# Interface edits in a minibinder against a Roadblock/LAMTOR2 domain-containing protein

The target was a Roadblock/LAMTOR2 domain-containing protein from Thermotogota.

Target sequence: MLESEIQKFVMELESLSPELGIELRLINEKGESLGTELPCRVPSLSIALAVSTGTRSTTSSEGILVSVIPVNVRGNKFLLAVFGEVTQDTGYRLLSKLPELIMRSGNHGQL

Starting binder sequence: NLEGLTPEEKEEERERNELADRIAVIIGLRLERAVKRRGGRVSKEAVTALFAALAPPEPSPYLLRLRARVLSLASDN

Modelled complex:
């Protein structure tokens, strides 16, 4: 029952990816997708930083911008992973520049 | 002084926040369109999670109003 509700949320979230022009996944703290396969591996350091700070952590993995943020779904701790890459759309092009932008706001949020 | 940052460091932080805000607005507008196309059948929980993931530390008033607008279109669980 609870697992079914989480899977419905995952499917809803992933169904939005094409319309938003970004890849979305719900992952656990081990970096495993609760839905479809990840576009690339999410570095464990980025996950650990997001969990420890409670804030967004962004890095580059396999040439893809990956941003993770802790989320709570029905009392369960997960992370929302956002994957961006360069495309024709202005939004996608801007996302390719996110590492510098988000690294300052997310990774060193302790500063 | 205020934060101990140089004027150049303050400007860089502002520019980064503004760029992230613009990206969040672009994606937020697409989300609004998606929610409308689905007749409001996108959960408020999904909308909330997406804006939390995309919003910069100092979201613009426009971004905040966009979030509120999209939430009003989304469905309650």
């Amino acid at each position: 029952m609870l697992e079914s509700e989480i899977q419905k949320f995952v499917m809803e979230l992933e169904s939005l990816s094409p319309e938003l022009g970004i890849e979305l996944r719900l992952i656990n703290e081990k970096g495993e997708s609760l839905g479809t396969e990840l576009p690339c591996r999410v570095p464990s350091l980025s996950i650990a930083l997001a969990v420890s700070t409670g804030t967004r952590s962004t890095t580059s993995s396999e040439g893809i911008l990956v941003s993770v943020i802790p989320v709570n779904v029905r009392g369960n701790k997960f992370l929302l992973a956002v994957f961006g890459e360069v495309t024709q759309d202005t939004g996608y092009r801007l996302l390719s520049k996110l590492p510098e932008l988000i690294m300052r706001s997310g990774n060193h949020g302790q500063l | 002084n205020l934060e101990g940052l140089t004027p150049e460091e303050k400007e860089e932080e502002r520019e980064r926040n503004e760029l992230a805000d613009r990206i969040a607005v672009i994606i937020g507008l697409r989300l609004e369109r998606a929610v409308k196309r689905r007749g409001g059948r996108v959960s408020k929980e999904a909308v909330t999670a997406l804006f939390a993931a995309l919003a910069p530390p100092e979201p613009s008033p426009y971004l905040l109003r966009l979030r509120a607008r999209v939430l009003s279109l989304a469905s309650d669980n």

Nothing was measured in the laboratory; all structures and effects on binding were computed predictions.

(1) With A34Y, the complex was predicted to be less stable than with the template, the best design so far and here the starting sequence. In helix 1, A34 lay against target E19. The tyrosine also reached target L16, but binder R38 lost its contact with that leucine and its hydrogen bonds to target S15. The ring probably crowded the arginine.

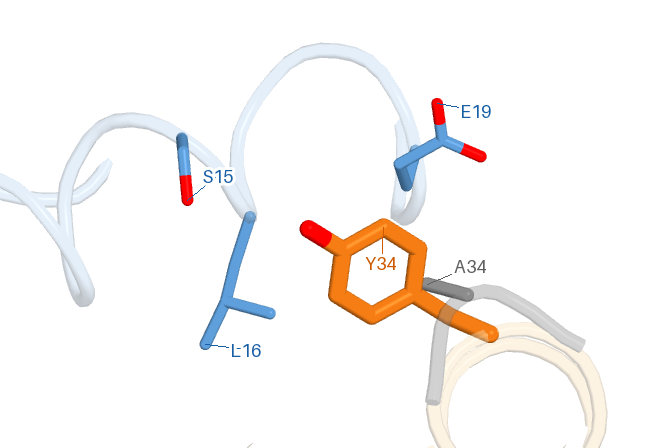
A34Y beside target S15, L16 and E19, with the old side chain gray, the new one orange and target residues blue. Only one of the repeated predictions is pictured each time, with dashes for its possible hydrogen bonds; the description keeps to bonds found in a majority of the models.

(2) The A52I mutant was modelled as about equal to the template in binding and was not kept. In helix 2, A52 only grazed target R56 and I69. Isoleucine settled against I69 while binder I23 lost contact with target L95, so a gain and a loss may have cancelled.

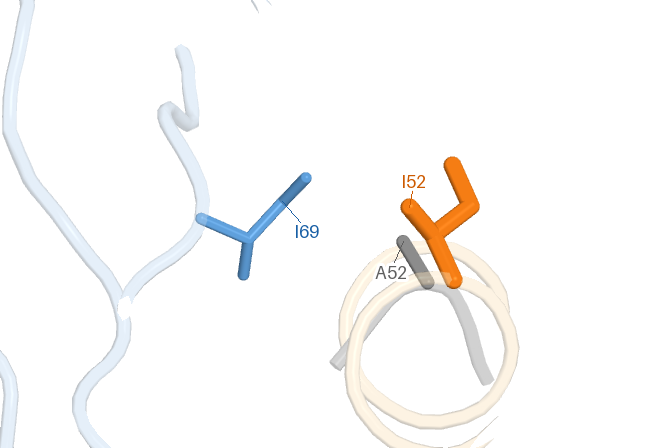
A52I beside target I69, with the old binder superposed on the new pose.

(3) According to the prediction, I23L bound much as the template did, and isoleucine stayed. This helix 1 residue had touched target L95 and L98, whereas leucine kept only L98. The L95 contact apparently contributed little.

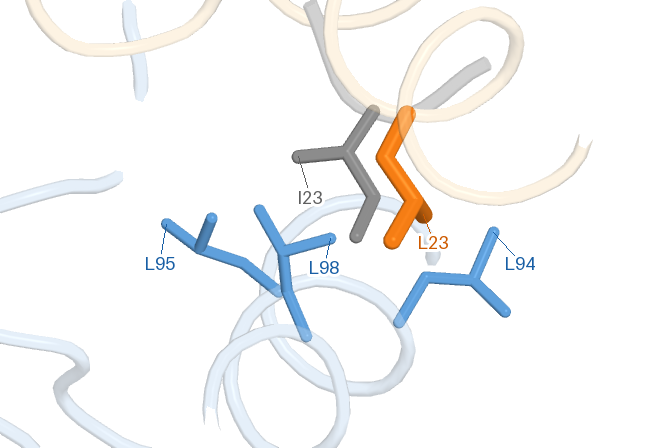
I23L with target L94, L95 and L98.

(4) R30L was tried; computed binding held steady, and the template was unchanged. In helix 1, R30 rested on target L20 and hydrogen-bonded to its backbone. Leucine gave up the bond but touched target L20 and L101, in a shifted pose that separated binder I23 from target L95.

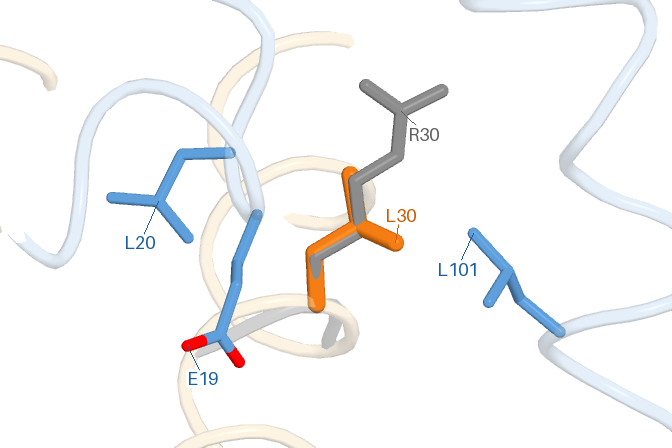
R30L with target E19, L20 and L101, the old binder superposed on the new pose.

(5) A53E produced far weaker predicted binding. In helix 2, A53 had hydrogen-bonded to target R56 through its backbone. The mutant could not be placed reliably, so its contacts were unknown. Nearby target L24, I69, L80 and V82 would plausibly make poor surroundings for a larger, charged side chain.

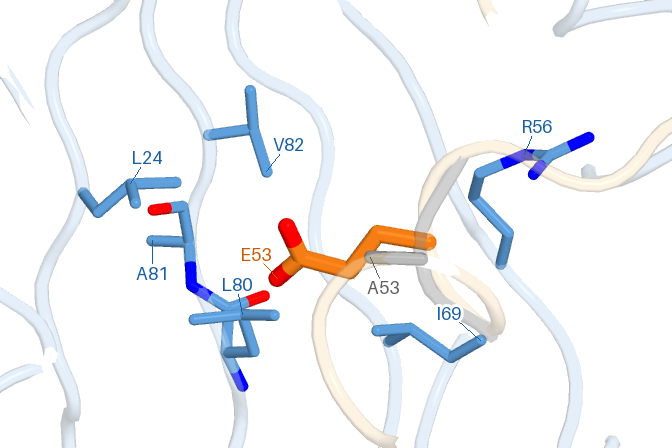
A53E superposed on the earlier pose, near target L24, R56, I69, L80 and V82.

(6) With R30K, the complex was expected to be about as stable as before, and the edit was not adopted. Lysine preserved the contact with target L20 but not the hydrogen bond to its backbone. As with leucine, that bond appeared dispensable.

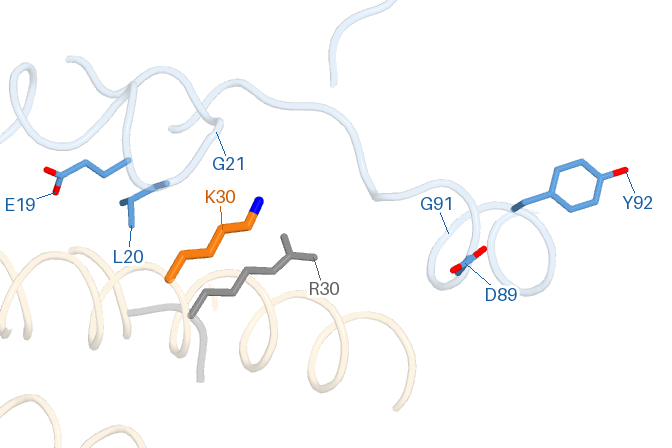
R30K with target residues including E19, L20 and G21.

(7) The R38L mutant was a weaker predicted binder than the template. From helix 1, R38 hydrogen-bonded to the side chain and backbone of target S15, lay along S15 and L16, and formed a salt bridge with target E19. The shorter, nonpolar leucine merely brushed L16, and losing the polar network was the likely cost.

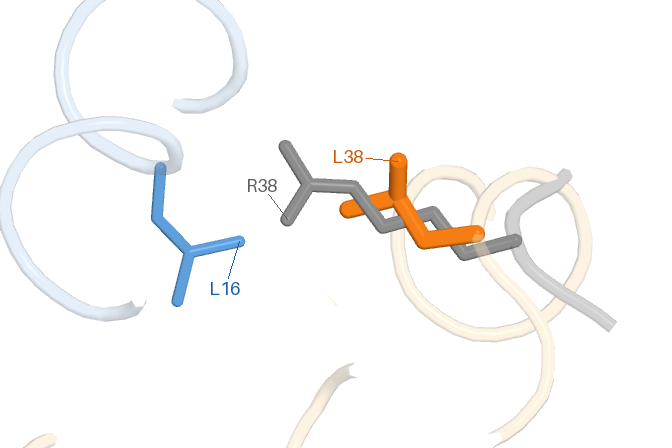
R38L beside target L16, with the old binder superposed on the new pose.

(8) By the prediction, R30W bound far worse than the template. Tryptophan lost the backbone hydrogen bond to target L20 but touched target L20, L94 and L101. Binder R22 and I26 gained contacts with target L95 and L94, respectively, and binder I23 exchanged target L95 for G91. These contacts did not explain the drop, although the rigid ring may have fitted less well than leucine or lysine.

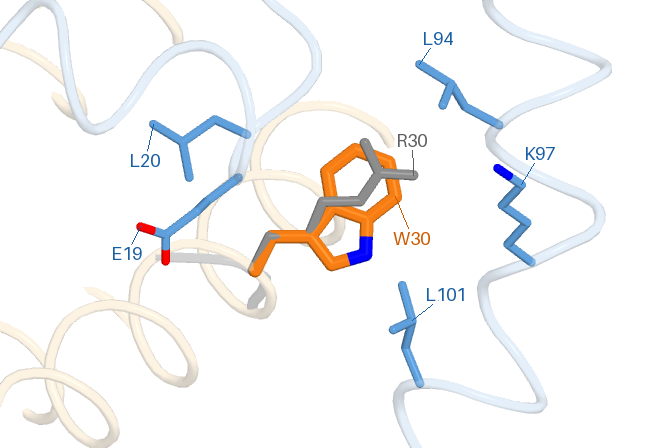
R30W near target L20, L94 and L101, with the old binder superposed on the new pose.

(9) A49E was tried, and modelled binding fell sharply. In helix 2, A49 made only glancing contact with target V71 and L80. Glutamate pressed against V71, the pose moved, and binder L50 lost target L20. This nonpolar spot seemed unable to accept the added size or charge.

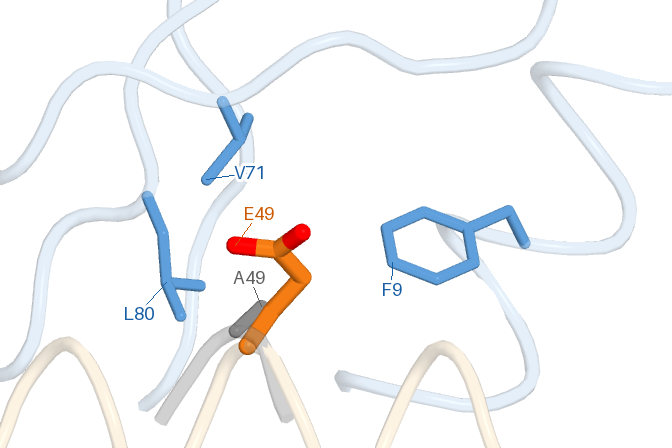
A49E with target F9, V71 and L80.

(10) R38H gave weaker computed binding. In an altered pose, histidine hydrogen-bonded to target E19 but reproduced neither the salt bridge nor the contacts with target S15 and L16. Together with R38L, this suggested a need for arginine's reach, charge and multiple hydrogen-bond donors.

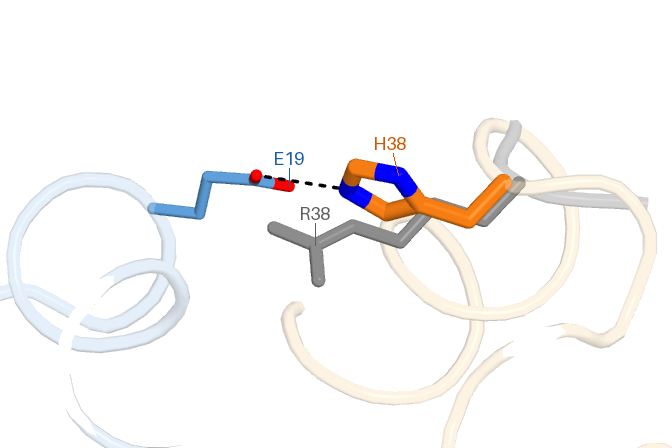
R38H beside target E19, with the old binder superposed on the new pose.

(11) With L50K, the complex was predicted to be much less stable. In helix 2, L50 nestled among target L20, L24 and L80. No dependable pose emerged for the mutant, probably because burying a charge among leucines is costly.

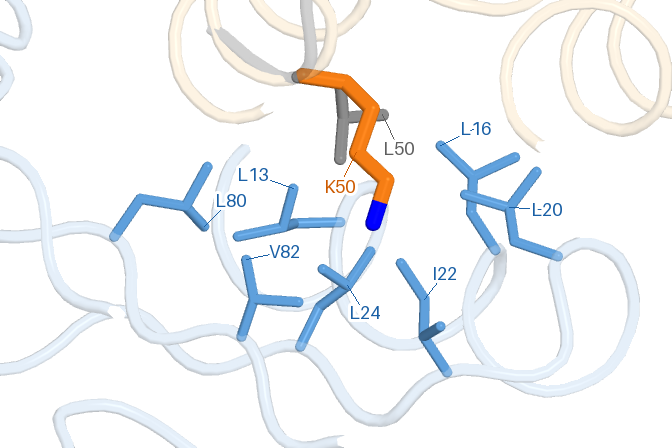
L50K superposed on the earlier pose, near target L20, L24 and L80.

(12) The L54E mutant was modelled as a far weaker binder than the template. In helix 2, L54 scarcely met target R56, and glutamate only skimmed target R56 and V82. However, the binder moved and its I27 lost target L20, suggesting that the damage was partly indirect.

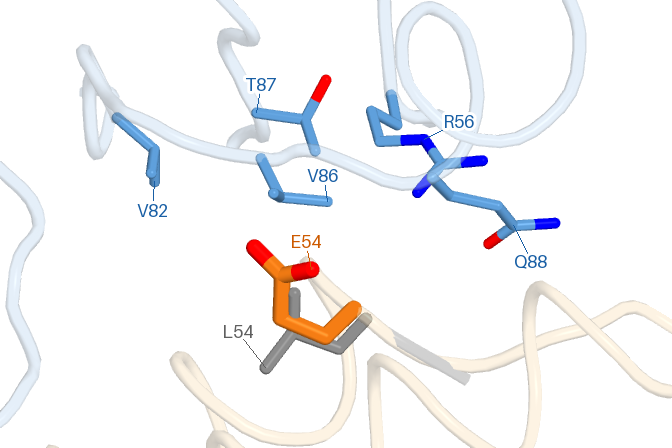
L54E with target residues including R56, V82 and V86.

(13) According to the prediction, A20E bound better than the template. In helix 1, A20 had no consistent target contact. Glutamate formed a salt bridge with target R56 and lay against target L98, so its length and negative charge probably both helped. This mutant became the template.

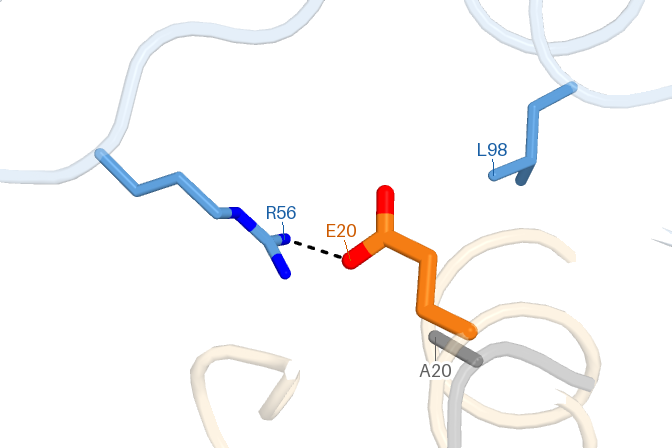
A20E with target R56 and L98.

(14) L54Y was tried on the new template, and computed binding dropped steeply. The backbone of L54 had hydrogen-bonded to target R56 in this template. Tyrosine lost that bond and leaned on target I22 and V82, while binder I27 again lost target L20. Both replacements of L54 thus appeared to disturb the seating of helix 1.

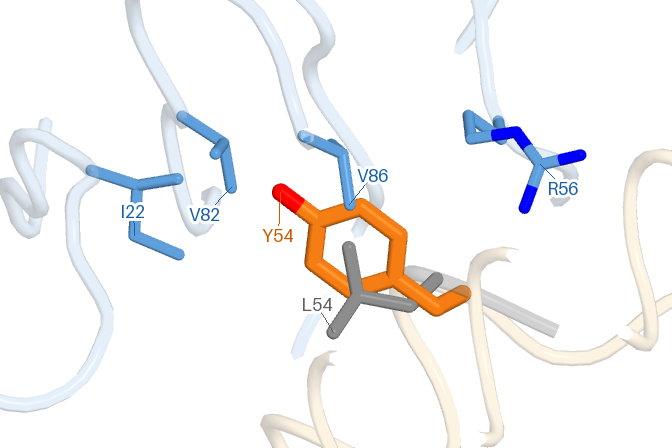
L54Y with target I22, R56, V82 and V86.

(15) I23A left predicted binding essentially unaltered and was not carried forward. In this template, I23 touched target L94 and L95, whereas alanine hardly reached L95. As with I23L, the result implied that this side chain carried little of the interface.

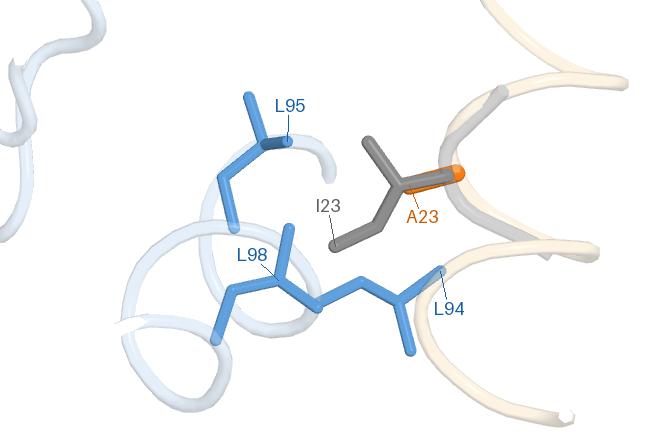
I23A with target L94, L95 and L98.

(16) With L50I, the complex was predicted to be more stable. Isoleucine kept target L20 and L24 and exchanged target L80 for L13. Binder A46 gained contact with target E12, while binder A53 lost its backbone hydrogen bond to target R56. Branching nearer the backbone may have suited this leucine cluster better. The edit joined A20E in the template.

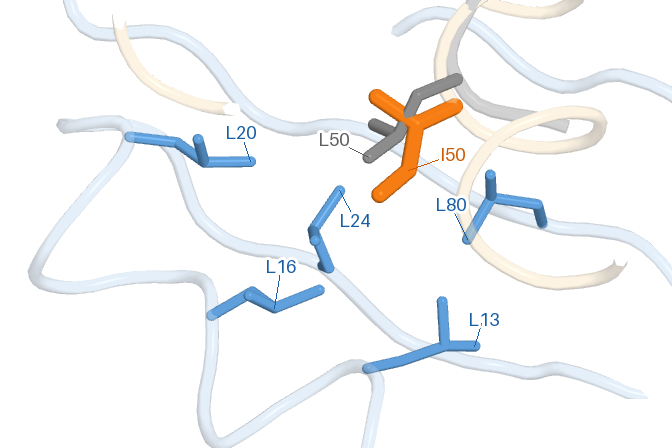
L50I among target L13, L16, L20, L24 and L80.

(17) The A34N mutant was a far weaker predicted binder than the template. Asparagine kept the contact with target E19 and added a hydrogen bond to it, but the pose changed, parting binder R38 from target L16 and binder I50 from target L20. As with tyrosine, a larger residue here seemed to gain locally at the expense of other contacts.

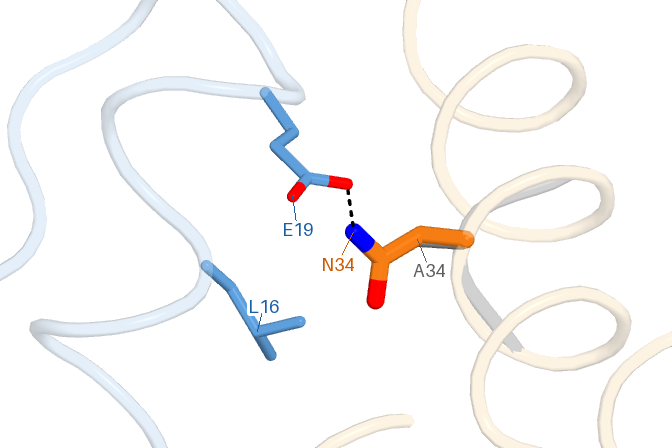
A34N with target L16 and E19, the old binder superposed on the new pose.

(18) L31W produced much weaker modelled binding. In helix 1, L31 fitted against target L16 and L20. The mutant's placement was too uncertain to assign contacts, but tryptophan was presumably too bulky for the space.

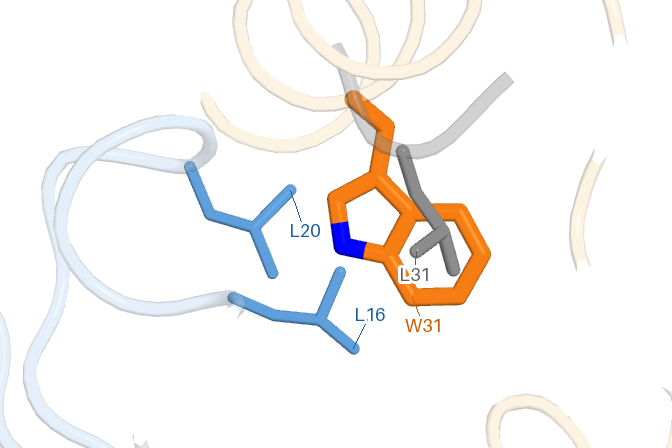
L31W superposed on the earlier pose, beside target L16 and L20.

The best design was A20E/L50I, which had a confidently modelled interface and was predicted to bind far better than the start.

Final binder sequence: NLEGLTPEEKEEERERNELEDRIAVIIGLRLERAVKRRGGRVSKEAVTAIFAALAPPEPSPYLLRLRARVLSLASDN

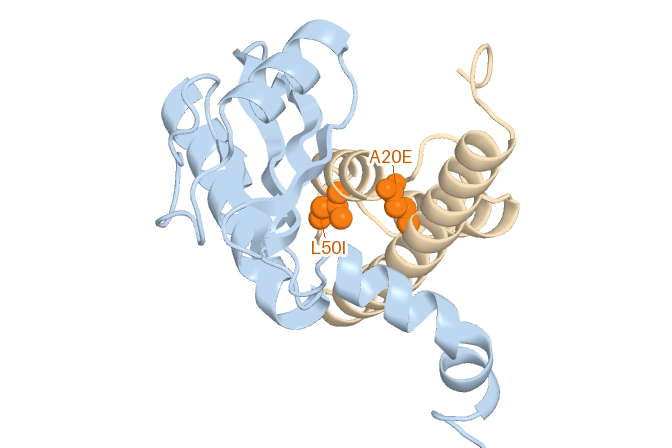
The final complex, with the target pale blue, the binder pale orange and the A20E/L50I side chains as orange spheres.

Overall, the predictions favored medium-sized aliphatic side chains against the target's nonpolar patch of L13, L16, L20, I22 and L24. Binder I27, L31, V42 and I50 supplied them, with isoleucine preferred to leucine at position 50. Around this core, they favored arginine at binder position 38 for target S15 and E19, and glutamate at binder position 20 for target R56. The backbones of binder L54 and A55 also bonded to R56, and binder S43, which was never edited, bonded to target E12.

Binder position 23 tolerated leucine or alanine, and position 30 leucine or lysine. Elsewhere in the binder, the predictions favored keeping alanine at 34, 49 and 53 and leucine at 54, and avoiding glutamate at 49, 53 or 54, lysine at 50, and large aromatic rings at 30, 31, 34 or 54.